Researcher: The target is the ATP-dependent RNA helicase RhlE from Gammaproteobacteria.

Target sequence: MRALILTPTRELAAQIGENVRDYSKYLNIRSLVVFGGVSINPQMMKLRGGVDVLVATPGRLLDLEHQNAVKLDQIGDSGTG

Starting minibinder: DEVEHDLRELKKLRRRAAKFGGRYDRDLNRIEYLYRRAGDPKVSPREREDYLRRAFFIIIGVDIEIVAQ

The predicted pose of the binder on its target:
């Protein structure tokens, strides 16, 4: 994982995730958007397969960290939105 | 053409950024430089990918800040 983007709302996470996909259209960059109110299991499976850019709301990110799907002490950079 | 697509997306980002009085102009100019370097026919495929990846991380930094405002 190369980047973590924290955002306060699901709507902002979704918008940033769409923008990330558009900007990475011709790149080999794997991205995932995670927020509460949806199933966590597909998100954990995607993280296990490898993700370069993660866009997350804080609550869901903590859930994923508690499930050992992501390690916050190993991320080199994080942005907040 | 990938370079032309990237430059059009950058133009959209410049318009969104214009509301903030040139705050992001340095970053936007760096993105454009990197895109034009990636389009140089003398650049190897590995160098092109590196230029595009570097531009990508500057872009998402600018985009996040604009969205957060």
């Amino acid at each position: 994982m190369r980047a973590l983007i924290l955002t306060p709302t699901r709507e902002l996470a979704a918008q940033i995730g769409e923008n990330v996909r558009d900007y990475s259209k011709y790149l080999n960059i794997r991205s995932l958007v995670v927020f509460g109110g949806v199933s966590i299991n597909p998100q954990m499976m995607k993280l296990r397969g490898g993700v370069d850019v993660l866009v997350a709301t804080p609550g869901r990110l903590l859930d994923l960290e508690h499930q050992n799907a992501v390690k916050l002490d190993q991320i080199g950079d994080s942005g907040t939105g | 053409d990938e370079v032309e697509h990237d430059l059009r997306e950058l133009k959209k980002l410049r318009r969104r950024a214009a509301k903030f009085g040139g705050r992001y102009d340095r970053d936007l100019n760096r993105i454009e430089y990197l895109y034009r370097r990636a389009g140089d026919p003398k650049v190897s495929p590995r160098e092109r990918e590196d230029y595009l990846r570097r531009a990508f991380f500057i872009i998402i930094g600018v985009d996040i800040e604009i969205v957060a405002q």

Modeller: All structures and binding effects here are computed, not measured.

Researcher: The first trial makes E2N, I59V and A68Q in the binder. The original residues rest against target Tyr26, Tyr23 and Gly81, respectively. What happens?

Modeller: Predicted affinity is about unchanged, so the start remains the current lead. Binder Asn2 and Val59 keep those partners, while Gln68 only grazes target Leu12, Ile16 and Gly81. Binder Val67 loses its packing on target Leu12 and Ile16.

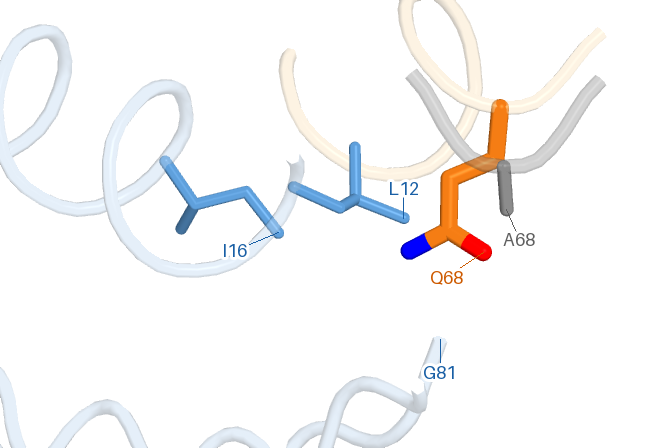
A68Q, with the old side chain gray, the new one orange, and target Leu12, Ile16 and Gly81 blue. Here and below, any dashes link polar atoms that lie close in one sampled model; a bond that most other predictions lack is treated as absent in the text.

Researcher: What about E2P alone, replacing the glutamate against target Tyr26?

Modeller: It is predicted to strengthen binding greatly and becomes the current lead. Proline keeps that contact, and binder Asp63 gains a hydrogen bond to target Tyr23. The rigid ring may suit an aromatic neighbour while steadying the start of the first helix.

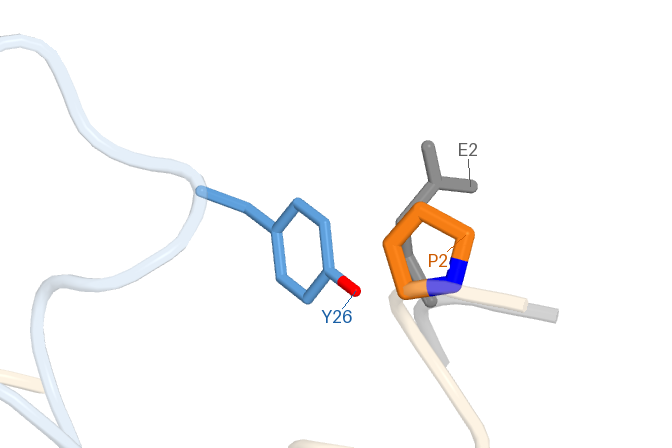
E2P beside target Tyr26.

Researcher: E4A, D27R and I66V change one residue in each binder helix, none in steady contact with the target. Does that matter?

Modeller: Predicted affinity increases, and all three mutations are carried forward. The replacements make no steady contact either, so the contacts don't explain the gain, and no single mutation can be credited.

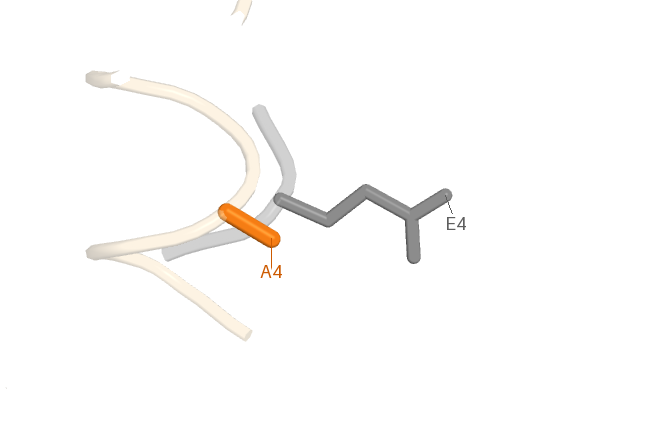
E4A, with no target residue close enough to draw.

Researcher: Now L52M, I59Y and V67F. Binder Leu52 lies against target Leu27, and binder Ile59 against target Tyr23. The valine skims target Leu12, Ile16 and Asn19.

Modeller: The modelled interface deteriorates sharply, and the current lead stays. The binder can no longer be placed reliably. Added aromatic bulk may crowd the third helix's binding face, though this trial cannot separate the mutations.

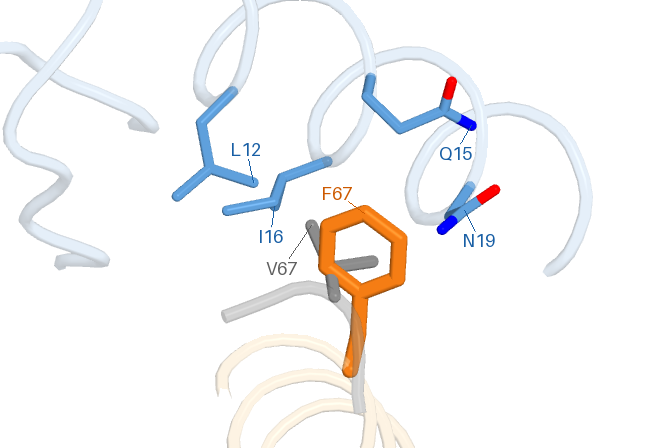
V67F with target Leu12, Gln15, Ile16 and Asn19.

Researcher: How does R53S fare? That arginine sits near target Arg2, another positive charge.

Modeller: It is predicted to be neutral and is not kept. Serine trades the like-charge pairing for a hydrogen bond to target Arg2, apparently with little net benefit.

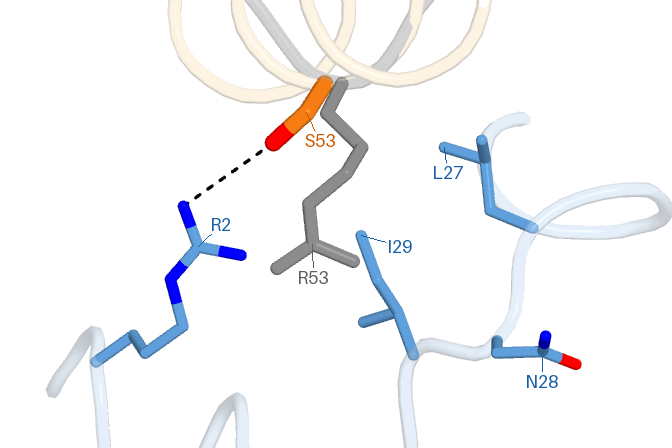
R53S with target Arg2, Leu27, Asn28 and Ile29.

Researcher: Take R16Y, E49M and F57S. The arginine brushes target Asn19 and Tyr23, the glutamate brushes target Leu27, and the phenylalanine packs against target Arg2, Ala3 and Val53.

Modeller: Together they are expected to hurt badly, so they are dropped. No dependable binding arrangement emerges. Losing binder Phe57's packing is a plausible cause, but it isn't isolated.

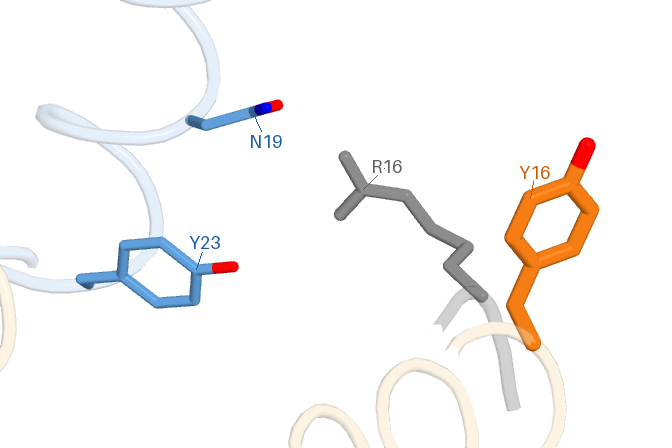
R16Y laid onto the earlier design's pose, near target Asn19 and Tyr23.

Researcher: And E49K, reversing the charge of the glutamate that lightly touches target Leu27?

Modeller: Predicted affinity holds about level, leaving the current lead in place. Lysine only just reaches target Asn28, which suggests this position is too peripheral for its charge to matter much.

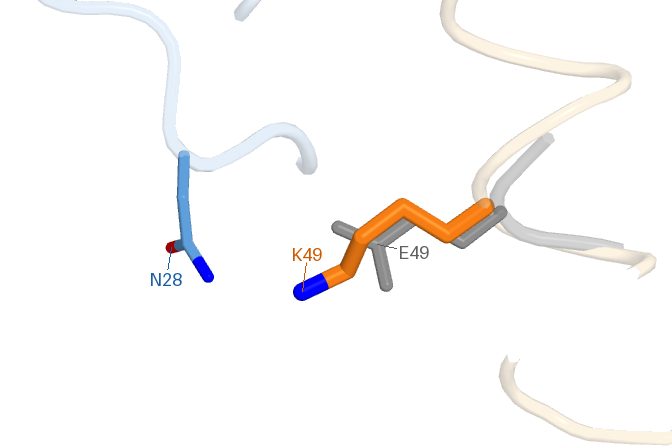
E49K beside target Asn28.

Researcher: What does I59Y do by itself, where isoleucine meets target Tyr23?

Modeller: It is predicted to weaken binding severely and is discarded. The binder's placement becomes uncertain, perhaps because a large ring cannot fit beside the target tyrosine. This mutation alone could account for the fourth trial's result.

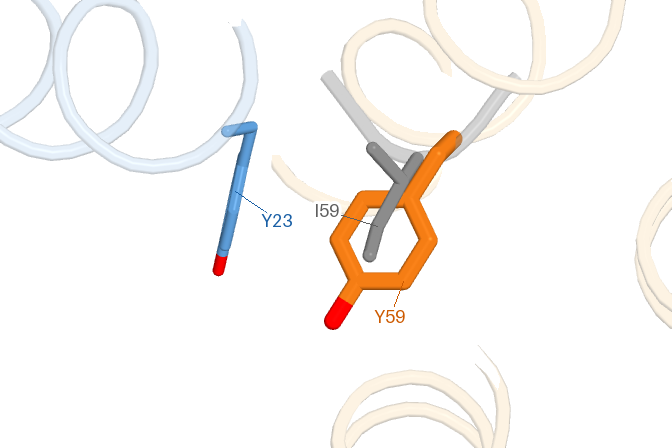
I59Y beside target Tyr23.

Researcher: I59T swaps that same isoleucine, against target Tyr23, for something smaller. What follows?

Modeller: Predicted affinity decreases, so isoleucine stays. Threonine still contacts the target ring, but probably offers it too little nonpolar surface. Valine, similar in shape but without the hydroxyl, is tolerated in the first trial's combination.

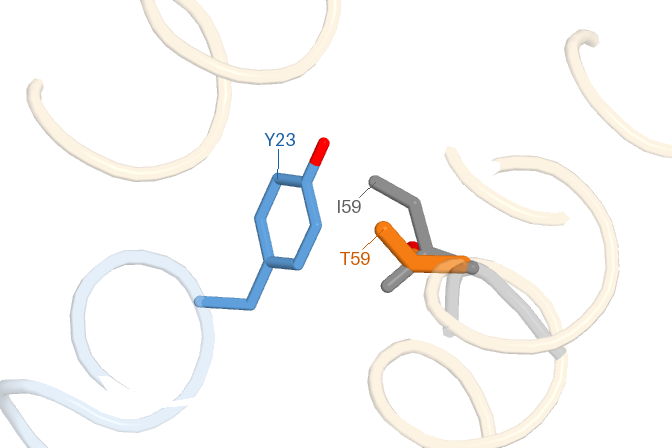
I59T beside target Tyr23.

Researcher: D63L replaces an aspartate that packs against and hydrogen-bonds to target Asn19 and Tyr23. What is the prediction?

Modeller: It is predicted to be strongly deleterious and is rejected. The model finds no convincing way to seat the binder. Leucine's side chain cannot form those hydrogen bonds, which likely help position the third helix.

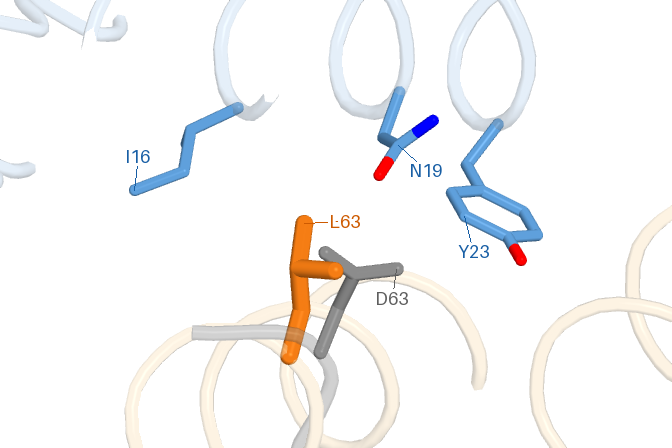
D63L with target Ile16, Asn19 and Tyr23.

Researcher: Consider P2E, H5L and D63T. The proline contacts target Tyr26. The histidine lies against target Lys25 and Tyr26 and hydrogen-bonds to the backbone of target Asp22, while the aspartate bonds to target Asn19 and Tyr23.

Modeller: Predicted affinity decreases steeply, and none is retained. The complex has no trustworthy geometry. The set undoes the favorable proline mutation and alters hydrogen-bonding residues, so any of the three might contribute.

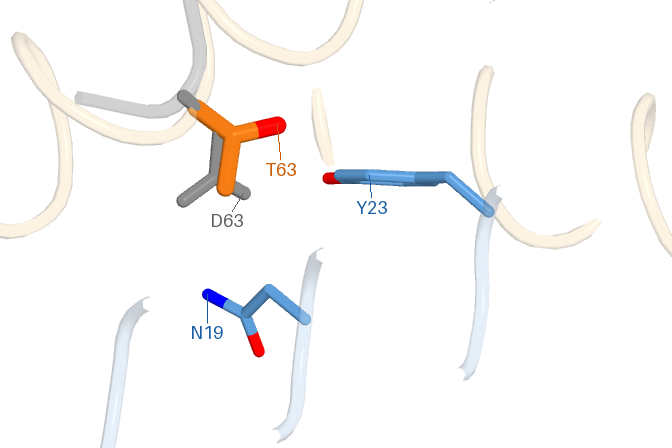
D63T laid onto the earlier design's pose, near target Asn19 and Tyr23.

Researcher: What about F56M? The phenylalanine nestles among target Val20, Tyr23, Ser24, Leu27, Ile29 and Val53.

Modeller: The modelled interface deteriorates greatly, so phenylalanine stays. Methionine loses target Val20 and Val53 while keeping the other partners. A flexible chain probably fills this largely hydrophobic pocket less completely than a broad ring.

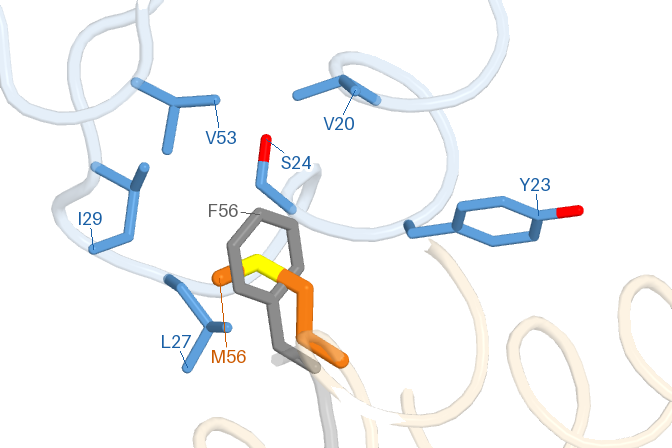
F56M among target Val20, Tyr23, Ser24, Leu27, Ile29 and Val53.

Researcher: And F56L, replacing the ring in that same pocket?

Modeller: It is expected to hurt, though less than methionine, and is also set aside. Leucine likewise misses target Val20 and Val53, suggesting that reaching them matters. The contacts don't explain the difference between the two replacements.

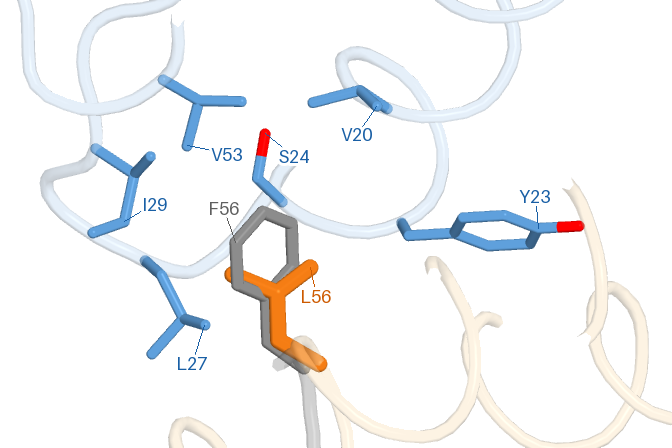
F56L among target Val20, Tyr23, Ser24, Leu27, Ile29 and Val53.

Researcher: L13S changes a first-helix leucine that makes only glancing contact with target Tyr23. What happens?

Modeller: It is predicted to weaken binding greatly, and leucine is kept. The variant has no well-defined position on the target. So faint a contact hardly explains that; the leucine may instead support the binder's own fold.

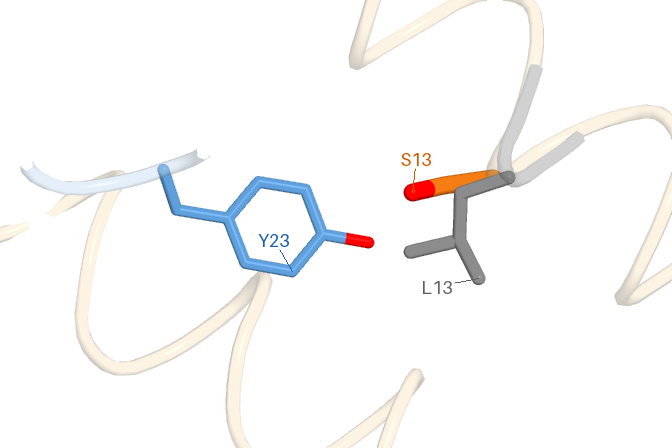
L13S laid onto the earlier design's pose, near target Tyr23.

Researcher: I64A shortens a third-helix side chain resting on target Ile5 and Ile16. How does it fare?

Modeller: It is predicted to be beneficial and joins the current lead. Alanine keeps both partners. Binder Ile60 gains packing on target Ile5, and binder Arg53 gains packing on target Leu27 and a hydrogen bond to target Asn28's backbone. Binder Leu52 loses target Leu27, while binder Glu9 no longer sits near the like-charged target Asp22. Less bulk may let the helix settle more comfortably.

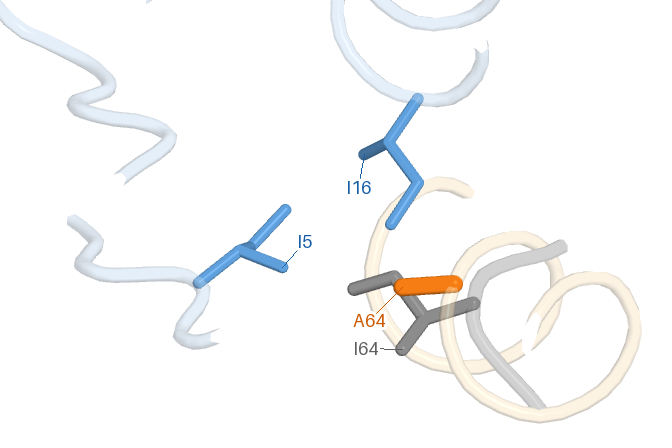
I64A with target Ile5 and Ile16.

Researcher: What of I60Y? That isoleucine touches target Ile5, Val20, Tyr23 and Val53.

Modeller: Predicted affinity decreases sharply, so the current lead stands. Tyrosine contacts target Ala3, Ile5 and Val20 but loses target Tyr23 and Val53. Although binder Arg16 gains a hydrogen bond to target Tyr23, binder Arg53 loses its backbone bond, and binder Glu9 again approaches target Asp22. The larger ring probably shifts the helix out of its favored position.

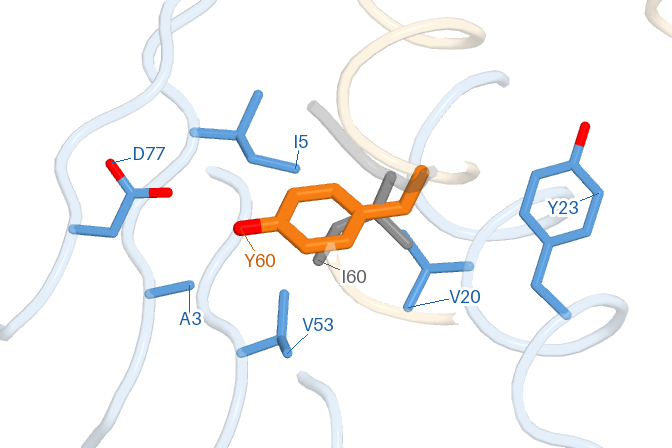
I60Y with target Ala3, Ile5, Val20, Tyr23, Val53 and Asp77.

Researcher: Now E49K, F57G and I59M. The glutamate grazes target Leu27, the phenylalanine covers target Arg2, Ala3 and Ile29, and the isoleucine meets target Tyr23.

Modeller: The combination is predicted to be deleterious and is not adopted. Methionine keeps target Tyr23, but lysine and glycine make no steady contact. Binder Arg53, Ile60 and Ala64 lose packing on target Leu27, Tyr23 and Ile5, respectively. Binder Leu52 regains target Leu27, and binder Glu9 nears target Asp22. Since E49K alone looks neutral earlier, suspicion falls on the methionine or on glycine, which removes a ring and may loosen the helix.

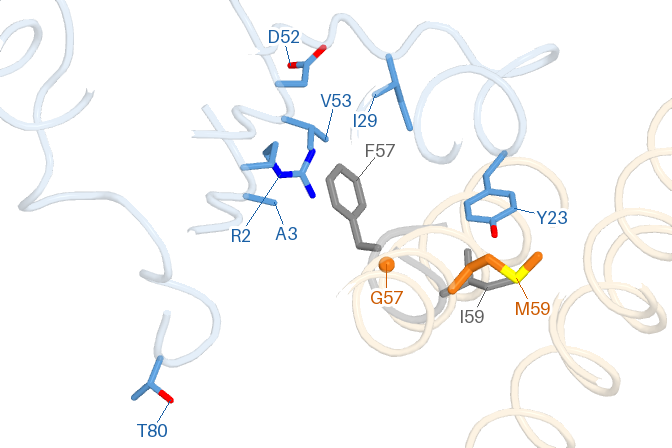
F57G and I59M with target Arg2, Ala3, Tyr23, Ile29, Asp52, Val53 and Thr80.

Researcher: Which design is best overall?

Modeller: The one carrying E2P, E4A, D27R, I64A and I66V. Its interface is confidently modelled, and its predicted binding is far stronger than the start's.

Final sequence: DPVAHDLRELKKLRRRAAKFGGRYDRRLNRIEYLYRRAGDPKVSPREREDYLRRAFFIIIGVDAEVVAQ

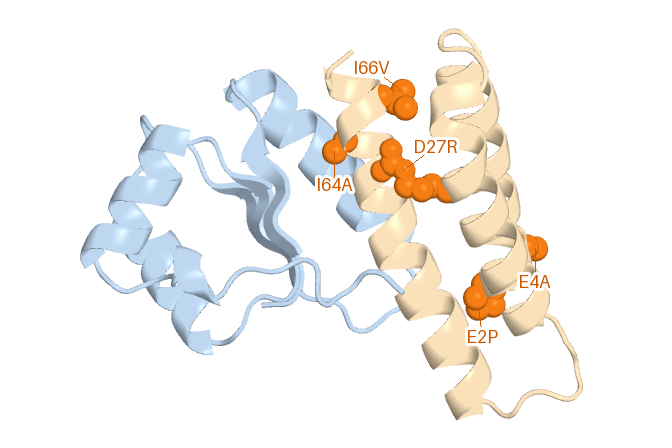
The final complex, with the target pale blue, the binder pale orange, and side chains that differ from the start as orange spheres.

Researcher: What does this target want from a binder?

Modeller: The predictions favor a closely fitted, mostly hydrophobic third helix. Binder Phe56 supplies a ring that reaches target Val20 and Val53, while binder Ile59 and Ile60 set branched nonpolar chains against target Tyr23. Binder Ala64 keeps bulk low beside target Ile5 and Ile16, and binder Asp63 hydrogen-bonds to target Asn19 and Tyr23. In the first helix, they favor binder Pro2 against target Tyr26 and retaining binder Leu13. Binder His5 and Phe57 also look worth keeping, though that evidence comes from combined mutations.

In the binder, the predictions argue against tyrosine at 59 or 60, threonine at 59, methionine or leucine at 56, leucine at 63 and serine at 13.